Student: The target is an archaeal ArsR family transcriptional regulator: MLQKSLFLKAYGDSPILRVLDFLVTFQDYDYSMKDIAKNAKIGYTTLKLFWKNLVDRKMIKQTRVVGKAKMYKLNTDNPEIKEFIKLYWLVIDRETDRLLKKEKEVTVQH

The starting nanobody is: QVQLQESGGGLVQAGGSLRLSCAAAGRTQSITFMGWFRQAPGKEREFVGTMNWHTDRTYYADSVKGRFIISRDNAKNTVYLQMNSLKPEDTAVYYCAARGPPLSDILEYDYWGQGTQVTVSS

Tutor: All structures and outcomes here are predictions rather than measurements, so real binding may differ.

Student: Numbering sequentially along each chain, the first step changes binder Asn52 to Arg, Ser104 to Asn and Leu107 to Tyr. What happens?

Tutor: Asn52 hydrogen-bonds to target Asp93, Ser104 to target Gln3 and Lys9, and Leu107 rests on target Leu100. Together, the mutations are expected to hurt. Arg52 forms a salt bridge with Asp93, but binder Tyr59 loses its bond to that side chain, and Asn104 lacks the Lys9 bond. Tyr107 still meets Leu100. Arginine may crowd its neighbors, though any of the three could be responsible.

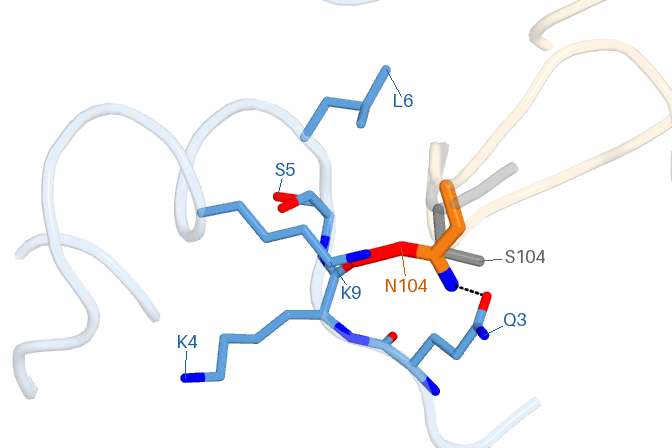
Ser104 to Asn near target Gln3 and Lys9, with the old side chain gray, the new one orange and target residues blue. The close-ups each come from a single predicted structure, whose polar contacts are dashed; a bond that most other predictions lack is treated as absent in the text.

Student: What about Asn52 to Gly alone?

Tutor: This removes the amide that bonds to target Asp93, and is expected to hurt badly. No reliable binding arrangement emerges. That amide probably anchors CDR2, the second binding loop, which glycine may also loosen.

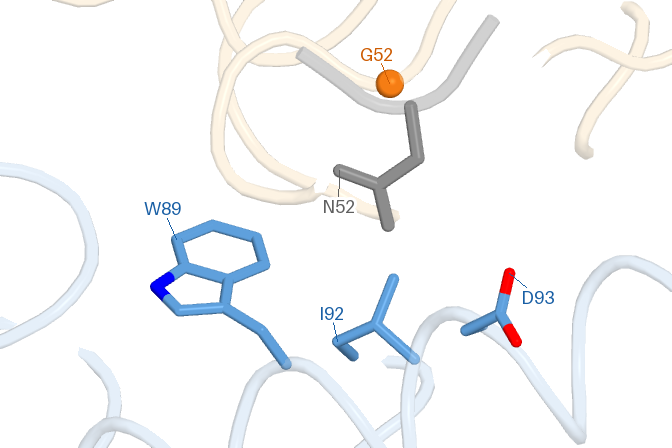
Asn52 to Gly, with target Trp89, Ile92 and Asp93.

Student: And Pro102 to Arg, Leu103 to Ile and Ser104 to Thr, in CDR3?

Tutor: Pro102 has no steady partner. Leu103 pairs backbones with target Leu6 and touches target Trp89 and Ile92, while Ser104 bonds to target Gln3 and Lys9. The combination is expected to help, and becomes the parent sequence for what follows. Arg102 reaches target Phe26, Ile103 adds packing against Leu6, and Thr104 trades the Gln3 hydrogen bond for contact with target Lys4. Binder Arg27 also pairs with target Asp28. Broader packing may explain the shared gain.

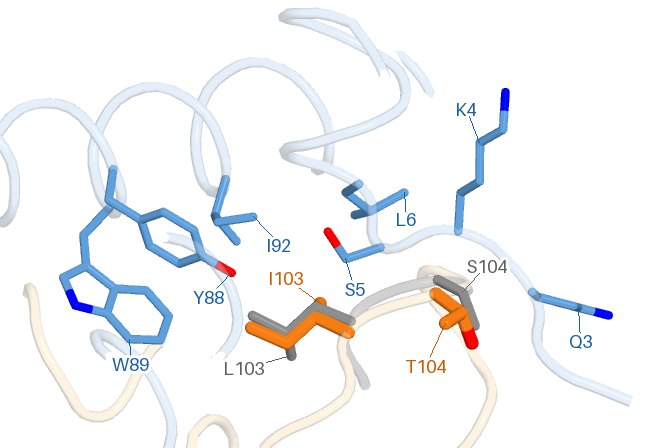
Leu103 to Ile and Ser104 to Thr, with target Lys4, Leu6, Trp89 and Ile92.

Student: How do Gln29 to Lys, Thr55 to Tyr and Arg57 to Lys fare?

Tutor: Gln29 touches target Asp28, Thr55 bonds to target Asp93, and Arg57 forms a salt bridge with target Asp97. This step is expected to hurt greatly, leaving the binder's placement uncertain. Tyrosine might be too large beside Asp93, but its effect is not isolated.

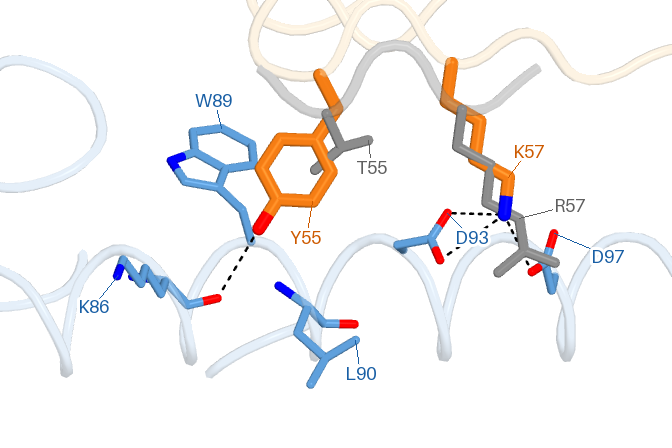
Thr55 to Tyr and Arg57 to Lys, with target Trp89, Asp93 and Asp97.

Student: What does Thr32 to Ser do?

Tutor: Thr32 in CDR1 lies against target Trp89. Removing its methyl group is expected to help, so Ser32 joins the parent sequence. It keeps the Trp89 contact, which binder Ile103 loses. Binder Arg102 gains a salt bridge to target Asp21 and contacts with target Gln3 and Thr25. Perhaps the smaller side chain lets the loops settle differently.

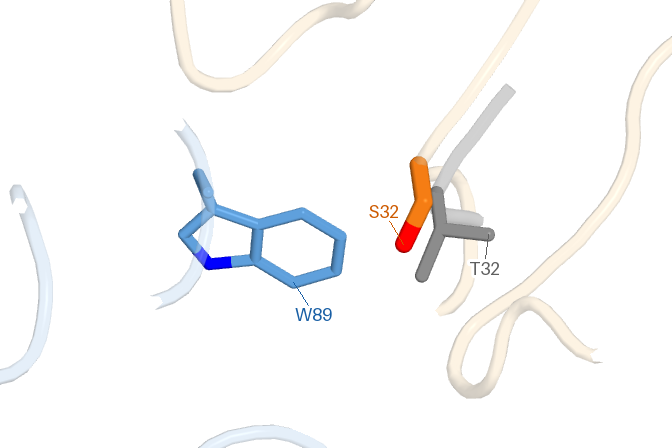
Thr32 to Ser beside target Trp89.

Student: Next are Asn52 to Asp, Tyr59 to Trp and Ile106 to Leu.

Tutor: Asn52 and Tyr59 both bond to target Asp93, and Ile106 sits against target Thr96, Leu99 and Leu100. These mutations are expected to hurt severely, with no dependable complex predicted. Asp52 would plausibly repel Asp93, and tryptophan lacks tyrosine's hydrogen-bonding hydroxyl.

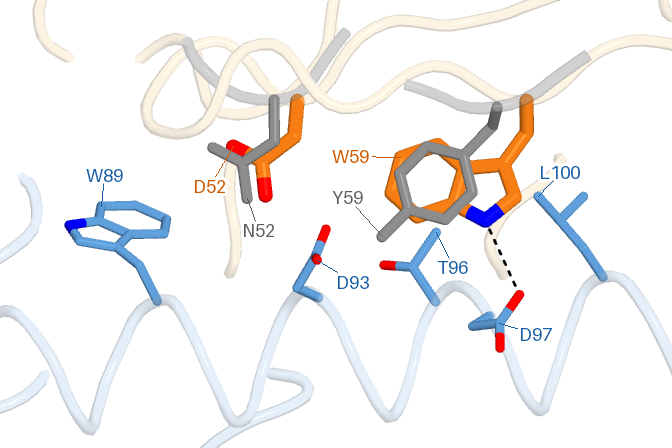
Tyr59 to Trp and Asn52 to Asp, with target Asp93, Thr96 and Asp97.

Student: What about Ser32 to Ile, Phe33 to His and His54 to Met?

Tutor: Ser32 and His54 touch target Trp89, and Phe33 touches target Ile92. The set is expected to hurt a great deal. The arrangement is too uncertain to read, though a polar histidine may suit Ile92 less well than phenylalanine does.

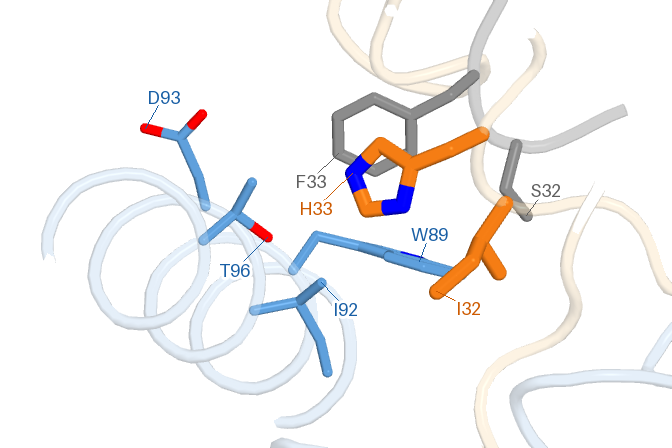
Phe33 to His and Ser32 to Ile, with target Trp89 and Ile92.

Student: And Ser32 to Gly, Arg102 to Trp and Ile103 to Val?

Tutor: Ser32 meets target Trp89, Arg102 pairs with target Asp21, and Ile103 contacts target Leu6 and Ile92. Replacing them is expected to hurt substantially. The binder shifts: Gly32 only grazes Trp89, Trp102 lies against target Gln3 and Ser5 without a salt bridge, and Val103 loses Ile92 and the backbone bond to Leu6. Several supports seem to weaken at once.

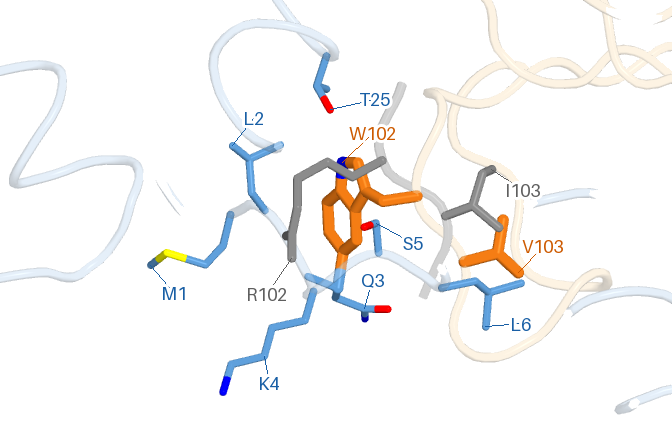
Arg102 to Trp and Ile103 to Val, with target Gln3, Ser5 and Leu6.

Student: What comes of Ser30 to Gly?

Tutor: Ser30 has no stable contact with the target. The mutation is expected to hurt. Gly30 has no partner either, and binder Arg102 loses contact with target Thr25. The contacts explain little here; extra flexibility in CDR1 is one possibility.

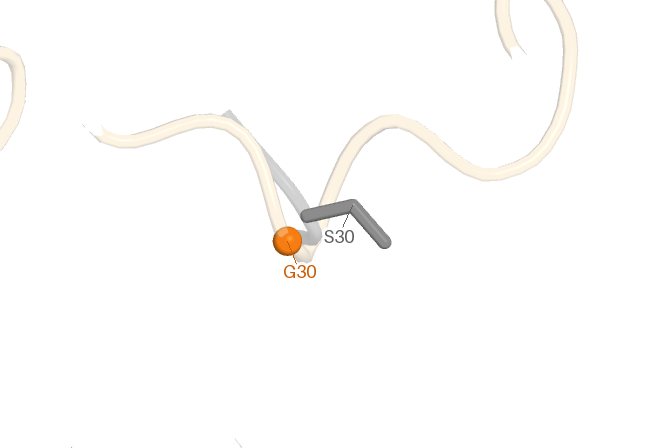
Ser30 to Gly, with no target residue near enough to draw.

Student: How about Asn52 to Gln, Arg57 to Leu and Asp105 to Gly?

Tutor: Asn52 bonds to target Asp93, Arg57 pairs with target Asp97, and Asp105 brushes target Leu6. This step is expected to hurt badly, and yields no trustworthy placement. Glutamine keeps the amide, but its extra length may misplace it; the other mutations could contribute too.

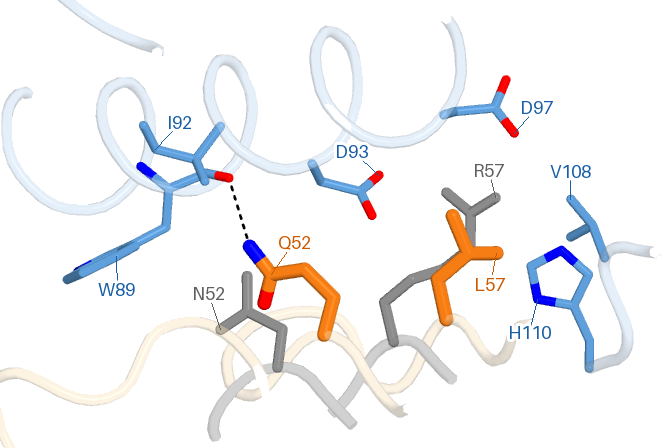
Asn52 to Gln and Arg57 to Leu, with target Asp93 and Asp97.

Student: Then Phe33 to Tyr, Tyr59 to Gln and Leu107 to Tyr?

Tutor: Phe33 touches target Ile92, Tyr59 spans target Asp93, Thr96, Asp97 and Leu100, and Leu107 just reaches target Glu103. The trio is expected to hurt greatly. New hydrogen bonds join Tyr33 to Asp93, Gln59 to Asp97 and Tyr107 to Glu103, but position 59 loses Leu100 and its bond to the Asp93 side chain. The added bonds apparently cannot make up for the original fit.

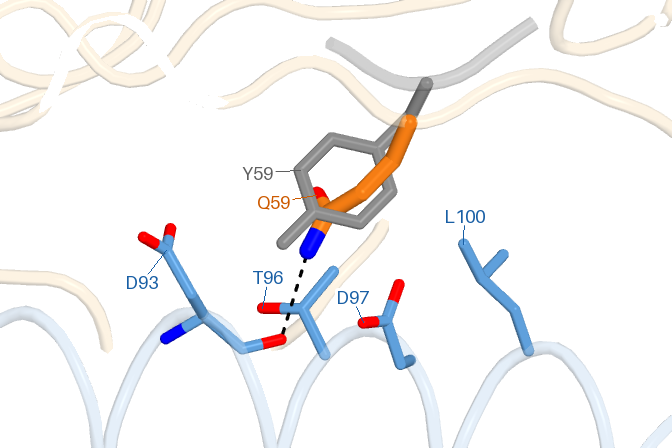
Tyr59 to Gln, with target Asp93, Thr96, Asp97 and Leu100.

Student: What about Arg57 to Leu, Arg102 to Pro and Asp105 to Pro?

Tutor: The arginines form salt bridges with target Asp97 and Asp21 respectively, while Asp105 skims target Leu6. These mutations are expected to help, and all enter the parent sequence. Both bridges disappear, but Leu57 still touches target Asp93. Pro102 takes over the Leu6 backbone bond from binder Ile103 and nestles among target Thr25, Tyr88, Trp89 and Ile92. Pro105 has no steady partner. The prolines may hold CDR3 in a shape suited to this largely nonpolar patch. Pro102 lacked these contacts at the start, so its surroundings seem to matter.

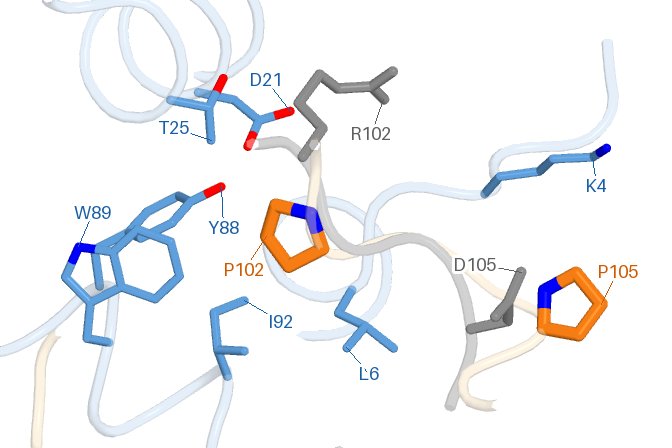
Arg102 to Pro and Asp105 to Pro, with target Leu6, Thr25, Tyr88, Trp89 and Ile92.

Student: What does Ile106 to Phe do by itself?

Tutor: Ile106 lies against target Leu6, Leu99 and Leu100. The swap is expected to hurt severely. Phe106 keeps the latter two but loses Leu6, suggesting that this leucine cluster needs a particular shape as well as a hydrophobic partner.

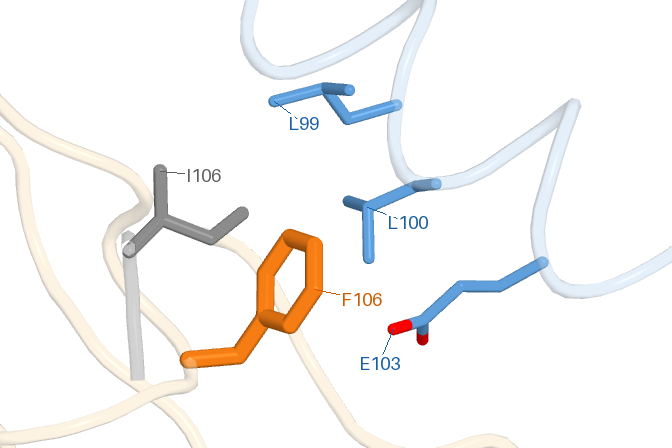
Ile106 to Phe near target Leu99 and Leu100, with the old binder overlaid on the new pose.

Student: And Trp53 to Ile?

Tutor: Trp53 makes no lasting target contact. The mutation is expected to make little difference, and is not kept. Ile53 has no partner either, which probably explains the tolerance, although binder Gln29 gains a hydrogen bond to target Tyr29.

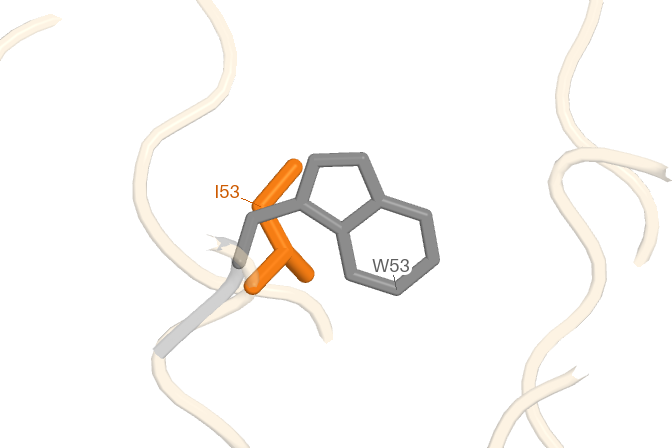
Trp53 to Ile, with no target residue close enough to show.

Student: Next come Gln29 to Phe, His54 to Arg and Pro102 to Arg.

Tutor: Gln29 touches target Asp28, His54 touches target Trp89, and Pro102 occupies the patch around target Tyr88. Together they are expected to hurt greatly when replaced, and no convincing complex results. Arg102 worked in earlier parent sequences, so either the altered loop no longer accommodates it or the other mutations are responsible.

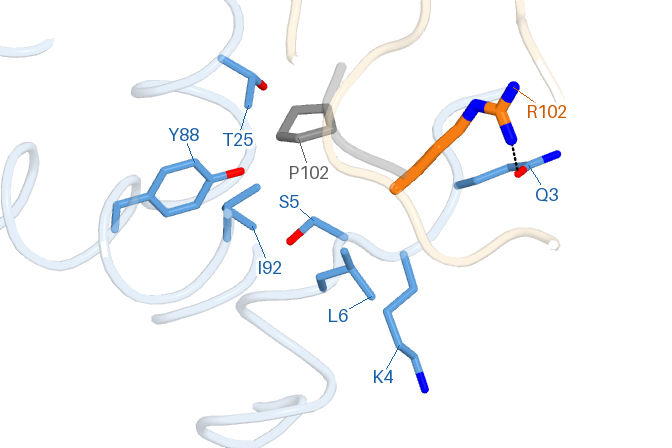
Pro102 to Arg, with target Leu6, Thr25, Tyr88 and Ile92.

Student: How do Phe33 to His, Thr104 to Ser and Ile106 to Val fare?

Tutor: Phe33 covers target Ile92 and Thr96, Thr104 meets target Lys4 and Lys9, and Ile106 joins the three target leucines. This step is expected to hurt substantially. His33 scarcely reaches its partners, Ser104 retains only its backbone bond to Lys4, and Val106 loses target Leu6 while bonding to target Glu103. Several small packing losses may add up.

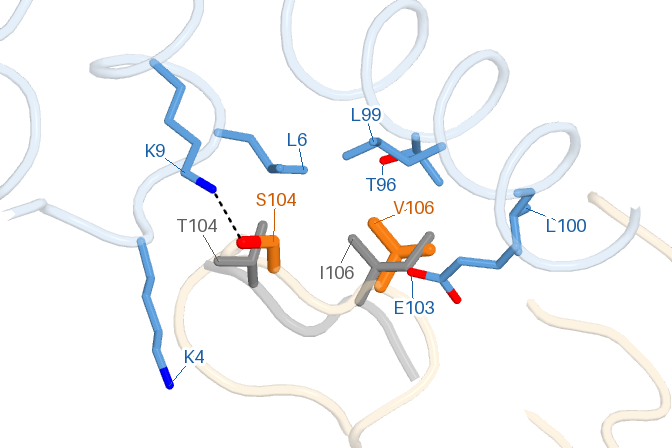
Ile106 to Val and Thr104 to Ser, with target Lys4, Leu6, Lys9 and Leu99.

Student: What about Arg27 to Trp, Ser32 to Met and Pro102 to Val?

Tutor: Arg27 touches target Tyr29, Ser32 touches target Trp89, and Pro102 bonds to target Leu6 from its patch. The combination is expected to hurt badly. Met32 adds target Ile92, but Trp27 has no steady partner, Val102 touches only target Gln3, and binder Thr104 loses its backbone pairing with target Lys4. CDR3 appears to come unseated.

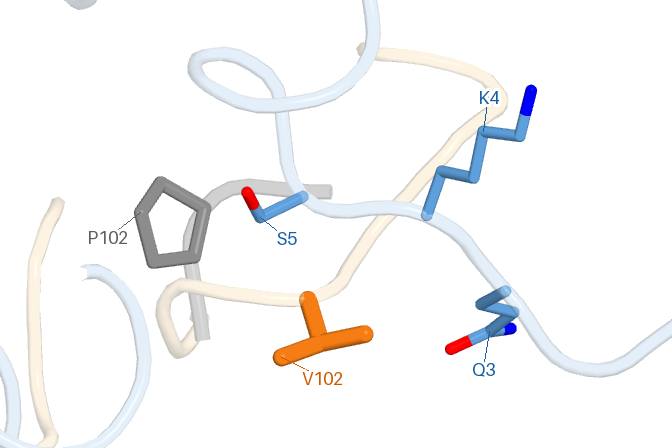
Pro102 to Val near target Gln3, Lys4 and Ser5, with the old binder overlaid on the new pose.

Student: And Ser30 to Glu, Tyr59 to Arg and Ile106 to Val?

Tutor: Ser30 grazes target Thr25 and Asp28, Tyr59 lies along the target helix from Asp93 to Leu100, and Ile106 meets the leucine cluster. These are expected to hurt. Glu30 reaches target Phe26, Val106 keeps the leucines, and Arg59 forms salt bridges with target Asp93 and Asp97 but leaves Leu100. Binder Phe33, Pro102 and Thr104 each lose a contact, so reduced packing may outweigh the charge pairing.

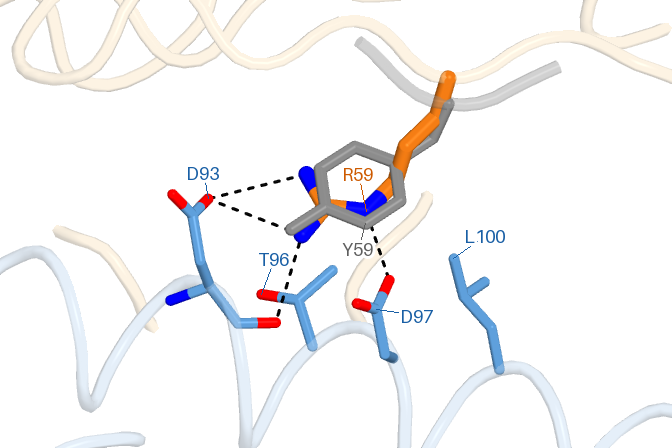
Tyr59 to Arg, with target Asp93, Asp97 and Leu100.

Student: What happens with Thr55 to Gln, Tyr59 to His and Ile106 to Val?

Tutor: Thr55 and Tyr59 hydrogen-bond to target Asp93, and Ile106 contacts the target leucines. The step is expected to hurt greatly. Val106 keeps those leucines, but Gln55 loses Asp93. His59 bonds to the side chains of target Asp93 and Asp97, yet loses the Asp93 backbone and target Thr96. A thinner network around Asp93 is a plausible cause.

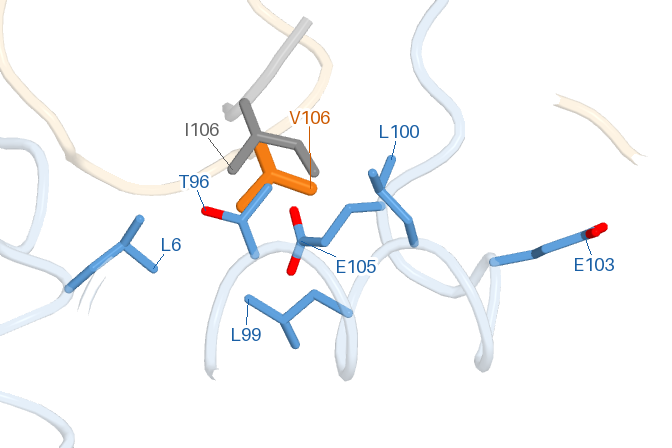
Ile106 to Val, with target Leu6, Thr96, Leu99 and Leu100.

Student: Which design is best overall?

Tutor: The parent sequence carrying Thr32 to Ser, Arg57 to Leu, Leu103 to Ile, Ser104 to Thr and Asp105 to Pro, with position 102 back at proline. It is predicted to be far better than the start: QVQLQESGGGLVQAGGSLRLSCAAAGRTQSISFMGWFRQAPGKEREFVGTMNWHTDLTYYADSVKGRFIISRDNAKNTVYLQMNSLKPEDTAVYYCAARGPPITPILEYDYWGQGTQVTVSS

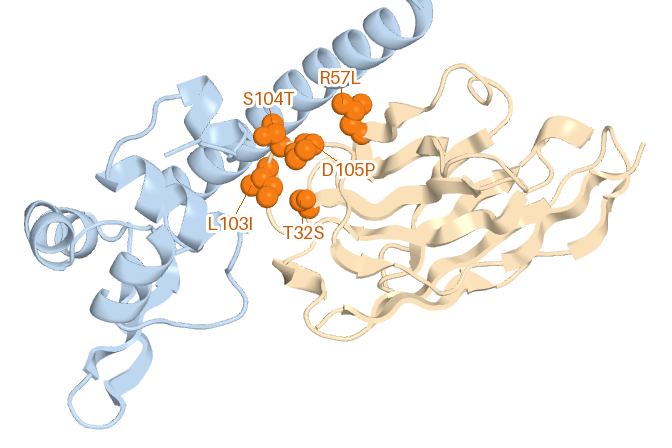
The final complex, with the target pale blue, the binder pale orange and side chains that differ from the start as orange spheres.

Student: So what does this target want from a binder?

Tutor: The predictions favor precise hydrogen bonding beside closely fitted packing. Binder Asn52, Thr55 and Tyr59 offer an amide and two hydroxyls to target Asp93, with Tyr59 also reaching target Leu100. Nearby, they favor a small serine at binder position 32 against target Trp89, which binder His54 also touches, and a nonpolar ring at 33 against target Ile92 and Thr96.

In CDR3, the favored design seats Pro102 by target Tyr88 and Trp89, pairs the backbones of Pro102 and Thr104 with target Leu6 and Lys4, and fits branched Ile106 among target Leu6, Leu99 and Leu100.

Single mutations argue against glycine at binder positions 30 and 52 and phenylalanine at 106, while 53 tolerates isoleucine. Replacing Phe33 or Tyr59 also looks unfavorable, though that evidence comes only from combined mutations. Overall, the predictions favor preserving this fit over adding salt bridges or hydrogen bonds at its expense.